Engineer: The site on this phage protein is a mostly helical patch of methionines, leucines and phenylalanines, bordered by charged residues and loops. How does a binder cover the greasy part while accommodating its polar rim?

The target is MSNLKTYVEVHFGGKQRLLKYDVNSACDLEDHFGKGVPAILNEEQIGFRLCRGFYWAGLKWKEHGLTIQRVGLMLNKEIQEEGKTIMDMMEPVMDALKKSRLLNAPKDEFDEQDAVGNEEEPDEDSEVTPN

The starting minibinder is SEEKEKIREVLQGYEGRLKNALDDLAYLLRKAQEKGQKEVVANIELLMEIVQFLLKVVQEAKYSPEGKKVLESAEKLAPTIEEIVEMIEEKVNQ

The two are predicted to dock like this:
């Protein structure tokens, strides 16, 4: 078990992807959610919006050009076609937040360059490359 | 009694744990605000929205046919959320 990794492997949108939260992710989340939401959203819409935003922010570090709309399509596929609930989908998000530099004490933040140059997972140098 | 009643009792326990986590986060939010820890404040606010949503799902699941599925997710999520709250507490108290 490696507590030195700051990412989580997740199956999302038909392939294995790497989910990670850092300062850039925090900025993206603040920009995305800080614009506010209509008060008329029901709980399912709020849950979907939260989950979509977190997956979008957490995948962007490896998957450049990923849009919130594409993440929404992938998330909807997981729910409608794979039988997942929003709670199911939030499990990897919470795990990744737990591992993140955002929540760790500053003097314990040595995982971001674990083993020098391993920030991008060795088996995939580009996003969306299948094995 | 029925298995549904047992599931509801377990979900009630997770409901309580999520409520406690939310109360802890609300307290930590105030402390972080008093200390001017802006990054921590933003992180707590986002986390509170997630926990509030999960709490609502658990509350509704107590009387839903999907209660067992929600219970399985809560079993994994609640301990992780509690650990995150502890990490935030350590960061706020630095």
């Amino acid at each position: 078990m490696s507590n030195l990794k700051t990412y989580v492997e997740v199956h999302f949108g038909g392939k294995q992807r790497l989910l990670k939260y850092d300062v850039n992710s925090a900025c993206d989340l603040e920009d995305h959610f800080g614009k506010g939401v209509p008060a008329i959203l029901n709980e399912e819409q709020i849950g979907f919006r939260l989950c979509r935003g977190f997956y979008w922010a957490g995948l962007k570090w490896k998957e450049h050009g990923l849009t919130i709309q594409r993440v929404g399509l992938m998330l909807n596929k997981e729910i409608q076609e794979e039988g997942k609930t929003i709670m199911d989908m939030m499990e990897p998000v919470m795990d990744a937040l737990k591992k993140s530099r955002l929540l760790n004490a500053p003097k314990d933040e040595f995982d971001e360059q674990d083993a020098v140059g391993n920030e991008e997972e060795p088996d995939e140098d580009s996003e969306v490359t299948p094995n | 009694s029925e298995e549904k009643e047992k599931i509801r009792e377990v979900l009630q326990g997770y409901e309580g744990r999520l409520k406690n986590a939310l109360d802890d986060l609300a307290y930590l939010l105030r402390k972080a605000q008093e200390k001017g820890q802006k990054e921590v404040v933003a992180n707590i606010e986002l986390l509170m929205e997630i926990v509030q949503f999960l709490l609502k799902v658990v509350q509704e699941a107590k009387y839903s046919p999907e209660g067992k599925k929600v219970l399985e997710s809560a079993e994994k999520l609640a301990p992780t959320i509690e650990e995150i709250v502890e990490m935030i507490e350590e960061k706020v108290n630095q």

Analyst: It sets its second and third helices against the site. All structures and outcomes here are computed by comparing predicted interfaces, and none is measured. Mutations are in the binder, and each variant is compared with the template, the best design so far.

Engineer: Would Leu77→Lys, Thr80→Asn and Glu83→Arg together help or hurt the predicted interaction?

Analyst: Hurt, badly, leaving no reliable pose. On the third helix, Leu77 touches target Met87, Glu91 and Met94, Thr80 touches target Met94 and Lys98, and Glu83 forms a salt bridge with that lysine. Burying a charge and facing lysine with arginine could both cost, but their effects are not separated.

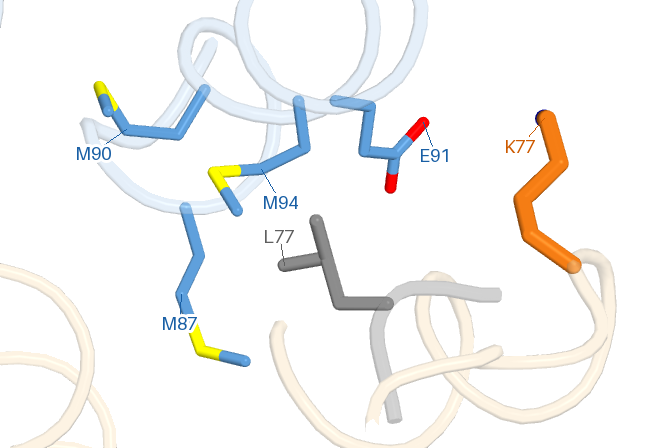
Leu77→Lys overlaid on the earlier pose near target Met87, Glu91 and Met94, with the old side chain gray, the new orange and target residues blue. Only one of the repeated predictions is pictured each time, with dashes for its possible hydrogen bonds; the text counts only contacts that most of the models share.

Engineer: Is Thr80→Ser predicted to bind better, worse or the same?

Analyst: Much worse, with an uncertain placement. Serine keeps the hydroxyl but lacks the methyl, which probably supplies packing against target Met94 and Lys98.

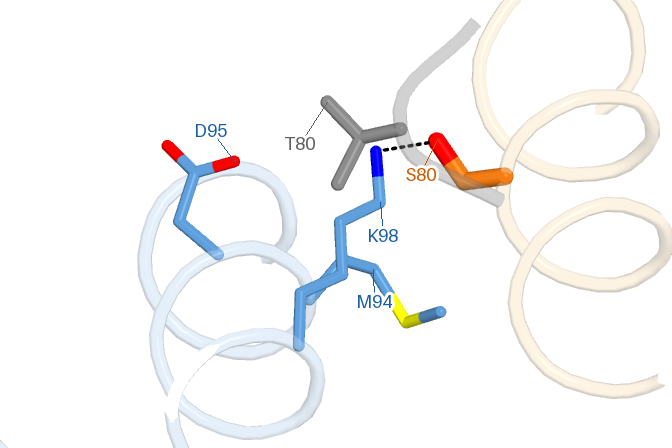
Thr80→Ser near target Met94, Asp95 and Lys98.

Engineer: Say what Lys6→Glu, Glu49→Arg and Gln52→Ser do to the modelled interaction.

Analyst: They tighten it, and this becomes the template. On the second helix, Glu49 only grazes target Leu50, whereas Arg49 lies against target Phe33 and hydrogen-bonds to its backbone. Binder Ile50 also gains target Leu50. Positions 6 and 52 make no lasting contact either way, so arginine is the likeliest contributor, though it is not isolated.

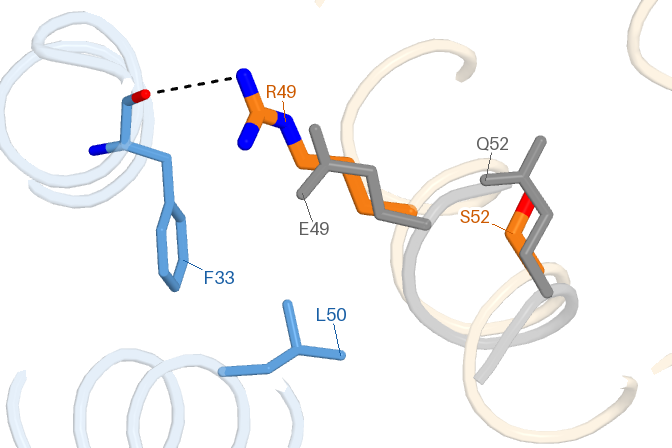
Glu49→Arg and Gln52→Ser, with target Phe33 and Leu50.

Engineer: Does predicted binding survive Ser73→Ile intact?

Analyst: No, it weakens sharply, and no dependable pose emerges. Ser73, on the third helix, sits against target Met87 and hydrogen-bonds to target Asp88 and Glu91. Isoleucine cannot make those bonds and may crowd the spot.

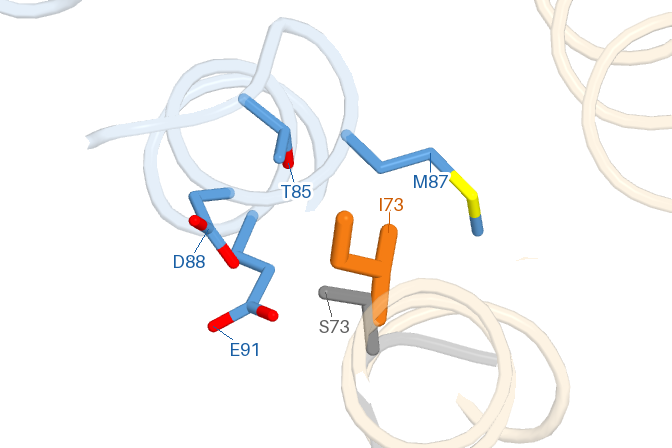
Ser73→Ile overlaid on the earlier pose near target Met87, Asp88 and Glu91.

Engineer: Classify the expected effect of Ile50→Met on binding.

Analyst: Decreased. This second-helix position still meets target Phe54, Met90 and Met94 but loses target Leu50, while binder Thr80 loses target Lys98. A flexible, unbranched chain seems to fill this hollow less well.

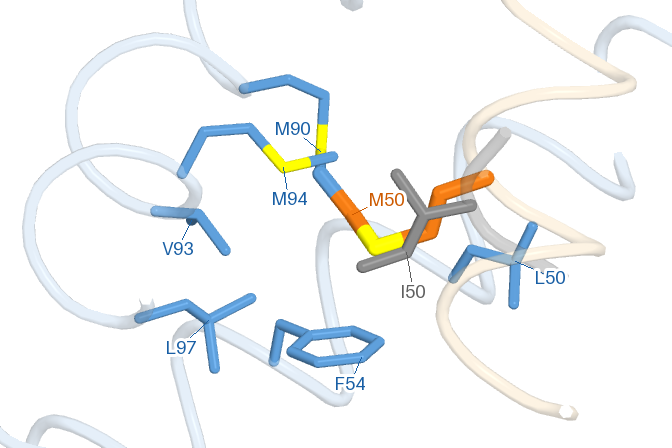
Ile50→Met among target Leu50, Phe54, Met90 and Met94.

Engineer: Would Leu47→Val, Leu77→Thr and Ile84→Met help or hurt in the model?

Analyst: Hurt greatly, with the docking left unresolved. Leu47 only brushes target Met94 and Leu97, but Leu77 covers target Met87, Glu91 and Met94, and Ile84 rests on target Lys98 and Leu103. Hydrophobic packing probably suffers, though no single mutation can be blamed.

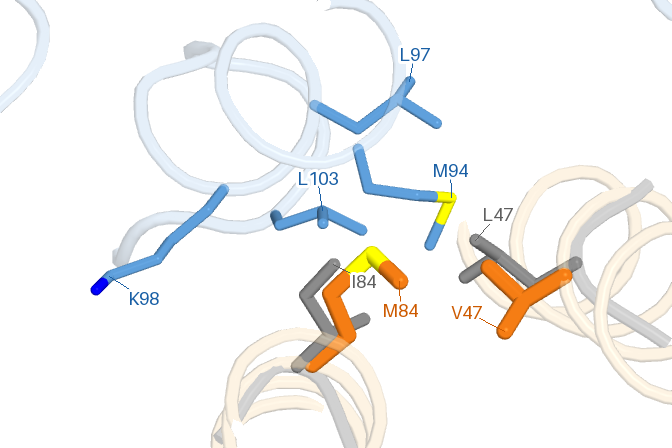
Ile84→Met and Leu47→Val overlaid on the earlier pose near target Met94, Leu97, Lys98 and Leu103.

Engineer: Is Lys69→Arg better, worse or the same for predicted binding?

Analyst: About the same, so the template stays. From the third helix, both side chains hydrogen-bond to the backbone of target Gly83. Arginine trades contact with target Thr85 for a salt bridge to target Asp88, apparently an even exchange.

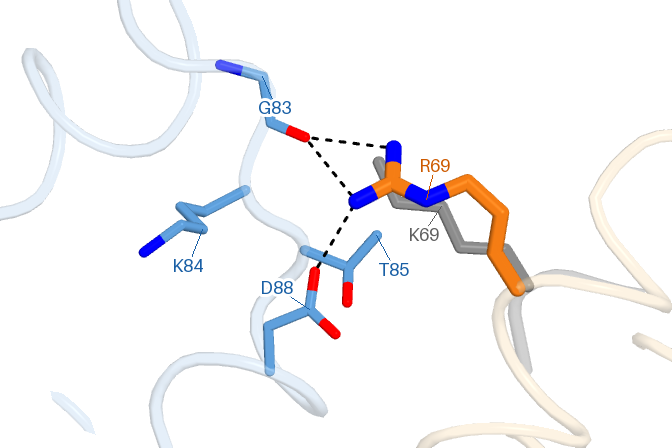
Lys69→Arg near target Gly83, Thr85 and Asp88.

Engineer: Say what Ser73→Gln does to the computed interaction.

Analyst: It loosens it severely, leaving no trustworthy pose. Glutamine could in principle replace serine's hydrogen bonds to target Asp88 and Glu91, yet it fares poorly, like isoleucine. That suggests size matters here.

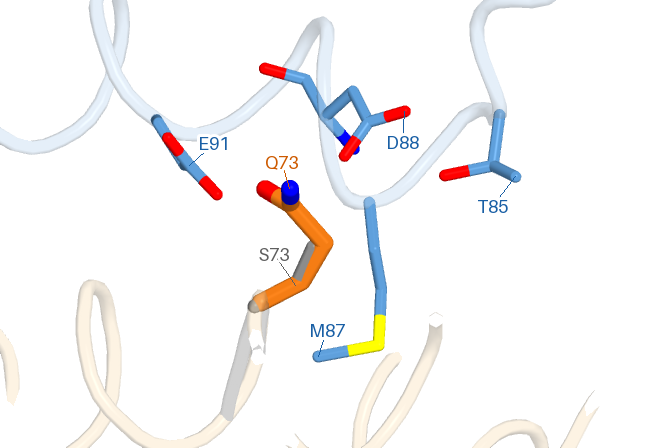
Ser73→Gln overlaid on the earlier pose near target Met87, Asp88 and Glu91.

Engineer: Does modelled binding survive Leu46→Tyr intact?

Analyst: No, it falls steeply, and the placement becomes doubtful. Leu46, on the second helix, nestles against target Leu29 and Phe33. A rigid ring with a polar tip is probably too much for that space.

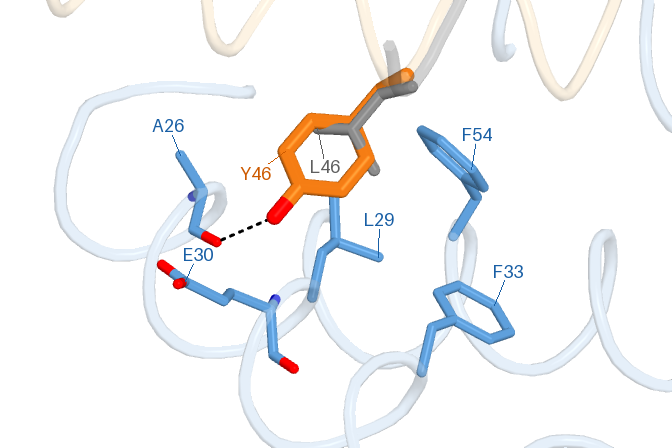
Leu46→Tyr near target Leu29, Glu30 and Phe33.

Engineer: Classify the predicted effect of Ile81→Val.

Analyst: Increased, giving a new template. Either residue, on the third helix, only skims target Met94, so local contacts don't explain it. Elsewhere, binder Glu45 gains packing and a backbone hydrogen bond at target Gly36, despite nearing the like-charged target Glu30. Binder Ile50 loses target Leu50, and Thr80 loses target Lys98. The helices may settle differently.

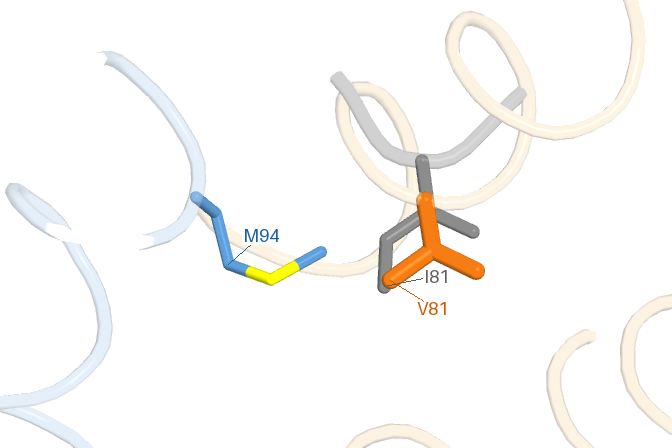
Ile81→Val beside target Met94.

Engineer: Would Ile50→Ala help or hurt predicted binding?

Analyst: Hurt heavily, with no convincing pose. Alanine likely leaves a cavity where isoleucine meets target Phe54, Met90 and Met94. Taken with methionine's result, this suggests both bulk and shape matter.

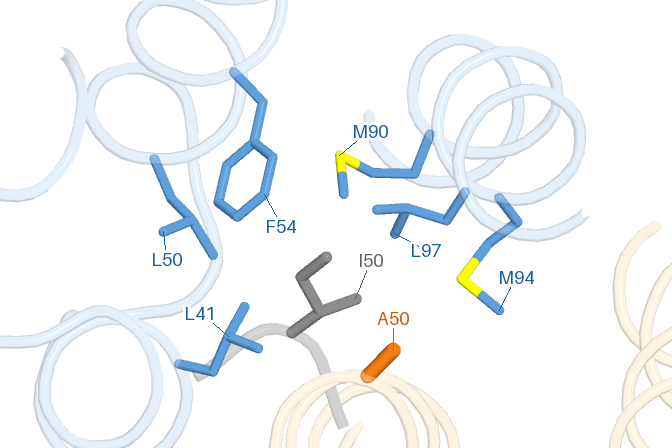
Ile50→Ala among target Phe54, Met90 and Met94.

Engineer: Is the variant with Asn43→Glu, Phe53→Ala and Ile84→Leu expected to bind better, worse or the same?

Analyst: Far worse. Glu43 touches target Leu102 and Leu103 but lacks asparagine's hydrogen bond to the Leu102 backbone. Phe53 covers target Gly47, Leu50 and Ile86, a surface alanine hardly reaches. Leu84 keeps target Lys98 but shifts from target Leu103 to Met94 and Leu97. Losing the ring is a plausible cause, though the mutations come together.

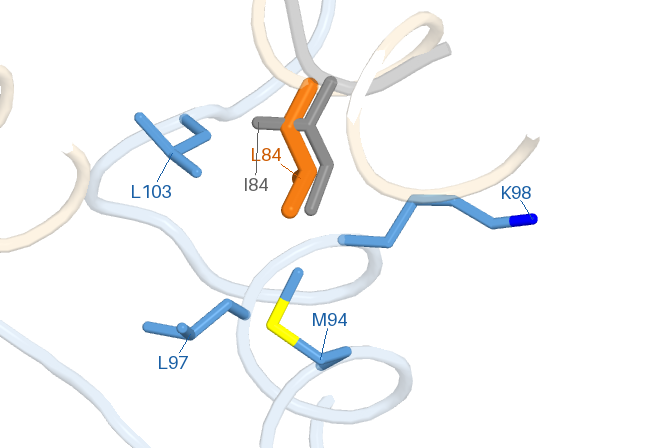
Ile84→Leu near target Met94, Leu97, Lys98 and Leu103.

Engineer: Say what Arg49→Tyr does to the predicted interaction.

Analyst: It loosens it greatly. Arginine hydrogen-bonds to the backbone of target Phe33 and Gly34 and lies against target Phe33 and Pro38. Tyrosine rests on target Leu50 instead, and binder Glu45 and Met48 lose contacts with the target's Gly36–Val37 loop. Arginine's long reach and hydrogen-bond donors seem to secure this edge.

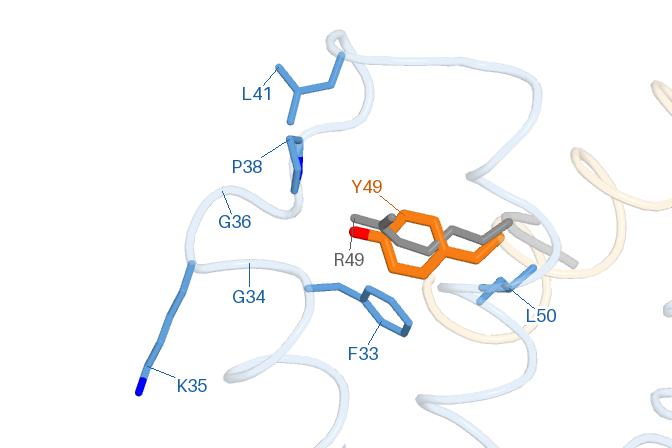
Arg49→Tyr near target Phe33, Gly34, Pro38 and Leu50.

Engineer: Does computed binding survive Lys56→Arg intact?

Analyst: Yes, essentially unchanged, and the template keeps lysine. This second-helix position moves its packing and backbone hydrogen bond from target Asn42 to Leu41, apparently an equivalent hold.

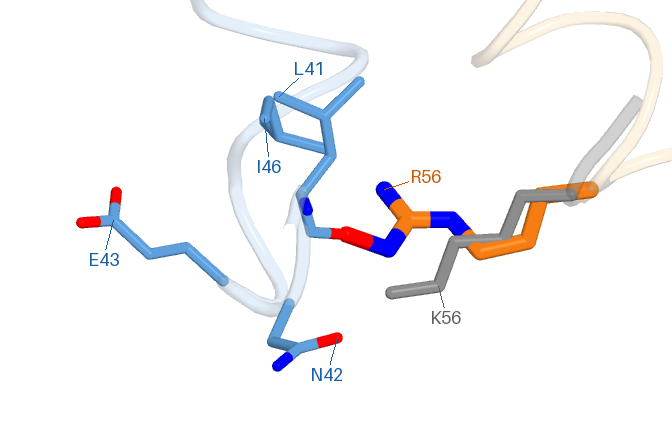
Lys56→Arg near target Leu41 and Asn42.

Engineer: Classify the modelled effect of Leu54→Phe on binding.

Analyst: Increased, and it is carried forward. From the second helix, leucine reaches target Met87, while phenylalanine also reaches target Met90 and Met94. Methionine's polarizable sulfur suits aromatic rings, which may explain the gain. Binder Ile50 regains target Leu50, though binder Val70 loses target Met87.

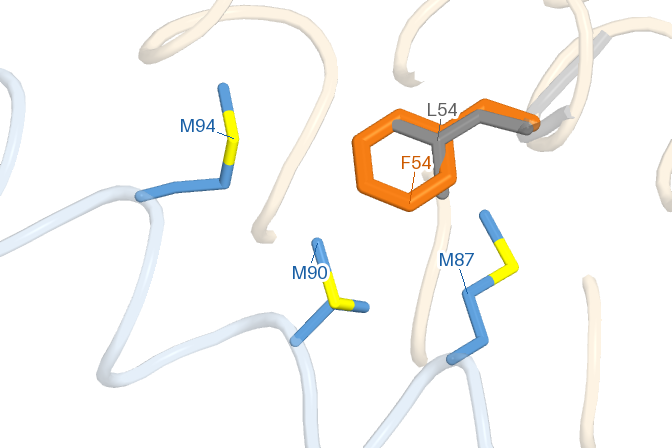
Leu54→Phe against target Met87, Met90 and Met94.

Engineer: Would Phe54→Leu, Ala74→Gly and Ile88→Ser help or hurt the expected binding?

Analyst: Hurt substantially, with no secure pose. The ring leaves the target's methionines, Ile88's hydrophobic contact with target Leu103 is given up, and glycine may destabilize the third helix where Ala74 grazes target Met87. Earlier templates dock with leucine at 54, so the other mutations probably contribute.

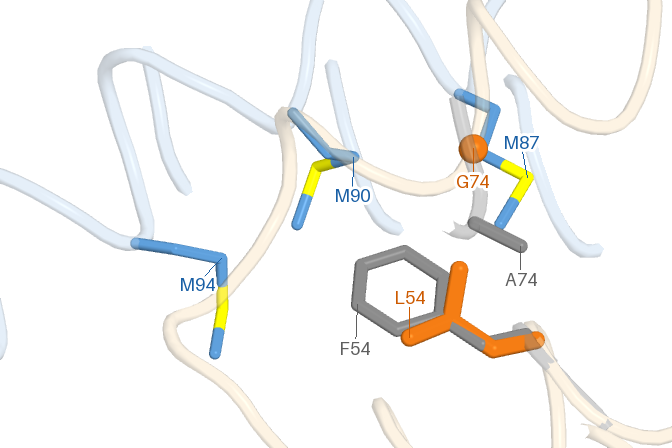
Phe54→Leu and Ala74→Gly overlaid on the earlier pose near target Met87, Met90 and Met94.

Engineer: Is Glu45→Phe predicted to be better, worse or the same?

Analyst: Much worse. Phenylalanine removes the like-charge pairing with target Glu30 and still touches target Gly36, but loses the hydrogen bond to that glycine's backbone and the contact with target Val37. Those seem to outweigh the repulsion.

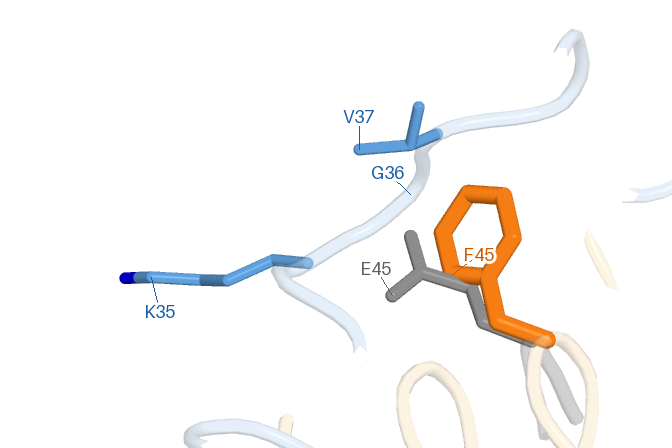
Glu45→Phe near target Lys35, Gly36 and Val37.

Engineer: Say what Glu83→Tyr does to the modelled interaction.

Analyst: It loosens it drastically, leaving the pose uncertain. Glu83 lies along target Lys98 and pairs with its charge. Neutral tyrosine cannot form that salt bridge, which probably accounts for the loss.

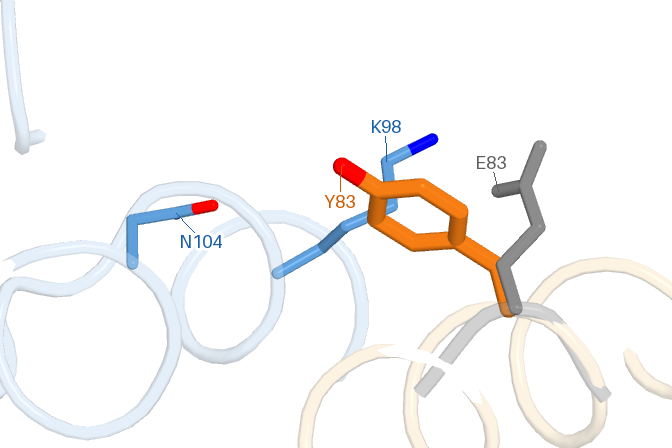
Glu83→Tyr overlaid on the earlier pose near target Lys98 and Asn104.

Engineer: Which design comes out best overall?

Analyst: The one carrying Lys6→Glu, Glu49→Arg, Gln52→Ser, Ile81→Val and Leu54→Phe. It is predicted to bind far better than the start, with a confidently modelled interface.

Its sequence is SEEKEEIREVLQGYEGRLKNALDDLAYLLRKAQEKGQKEVVANIELLMRIVSFFLKVVQEAKYSPEGKKVLESAEKLAPTVEEIVEMIEEKVNQ

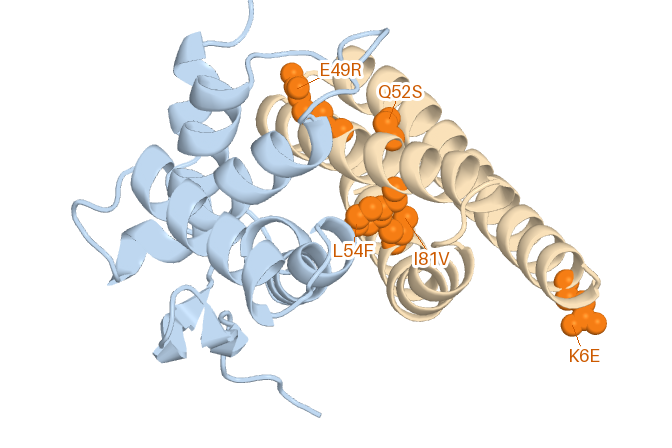
The final complex, with the target pale blue, the binder pale orange and side chains that differ from the start as orange spheres.

Engineer: What does this target want from a binder?

Analyst: The predictions favor a closely fitted hydrophobic center: binder Ile50 and Phe54 over the target's methionines, Leu46 by target Leu29, and Thr80 with its methyl retained near target Met94. Binder Phe53, Leu77, Ile84 and Ile88 extend that surface, though they change only in combinations. The smaller valine is preferred at 81, for unclear reasons.

At the rim, they favor binder Arg49 and Glu45 bonding to the backbone around target Phe33 to Gly36, a small Ser73 beside target Asp88, and an acidic residue at 83 facing target Lys98. Lysine and arginine serve about equally at binder positions 56 and 69. They disfavor shrinking 50 or 80, enlarging 46 or 73, and putting aromatic rings in place of the charged side chains at 45, 49 and 83.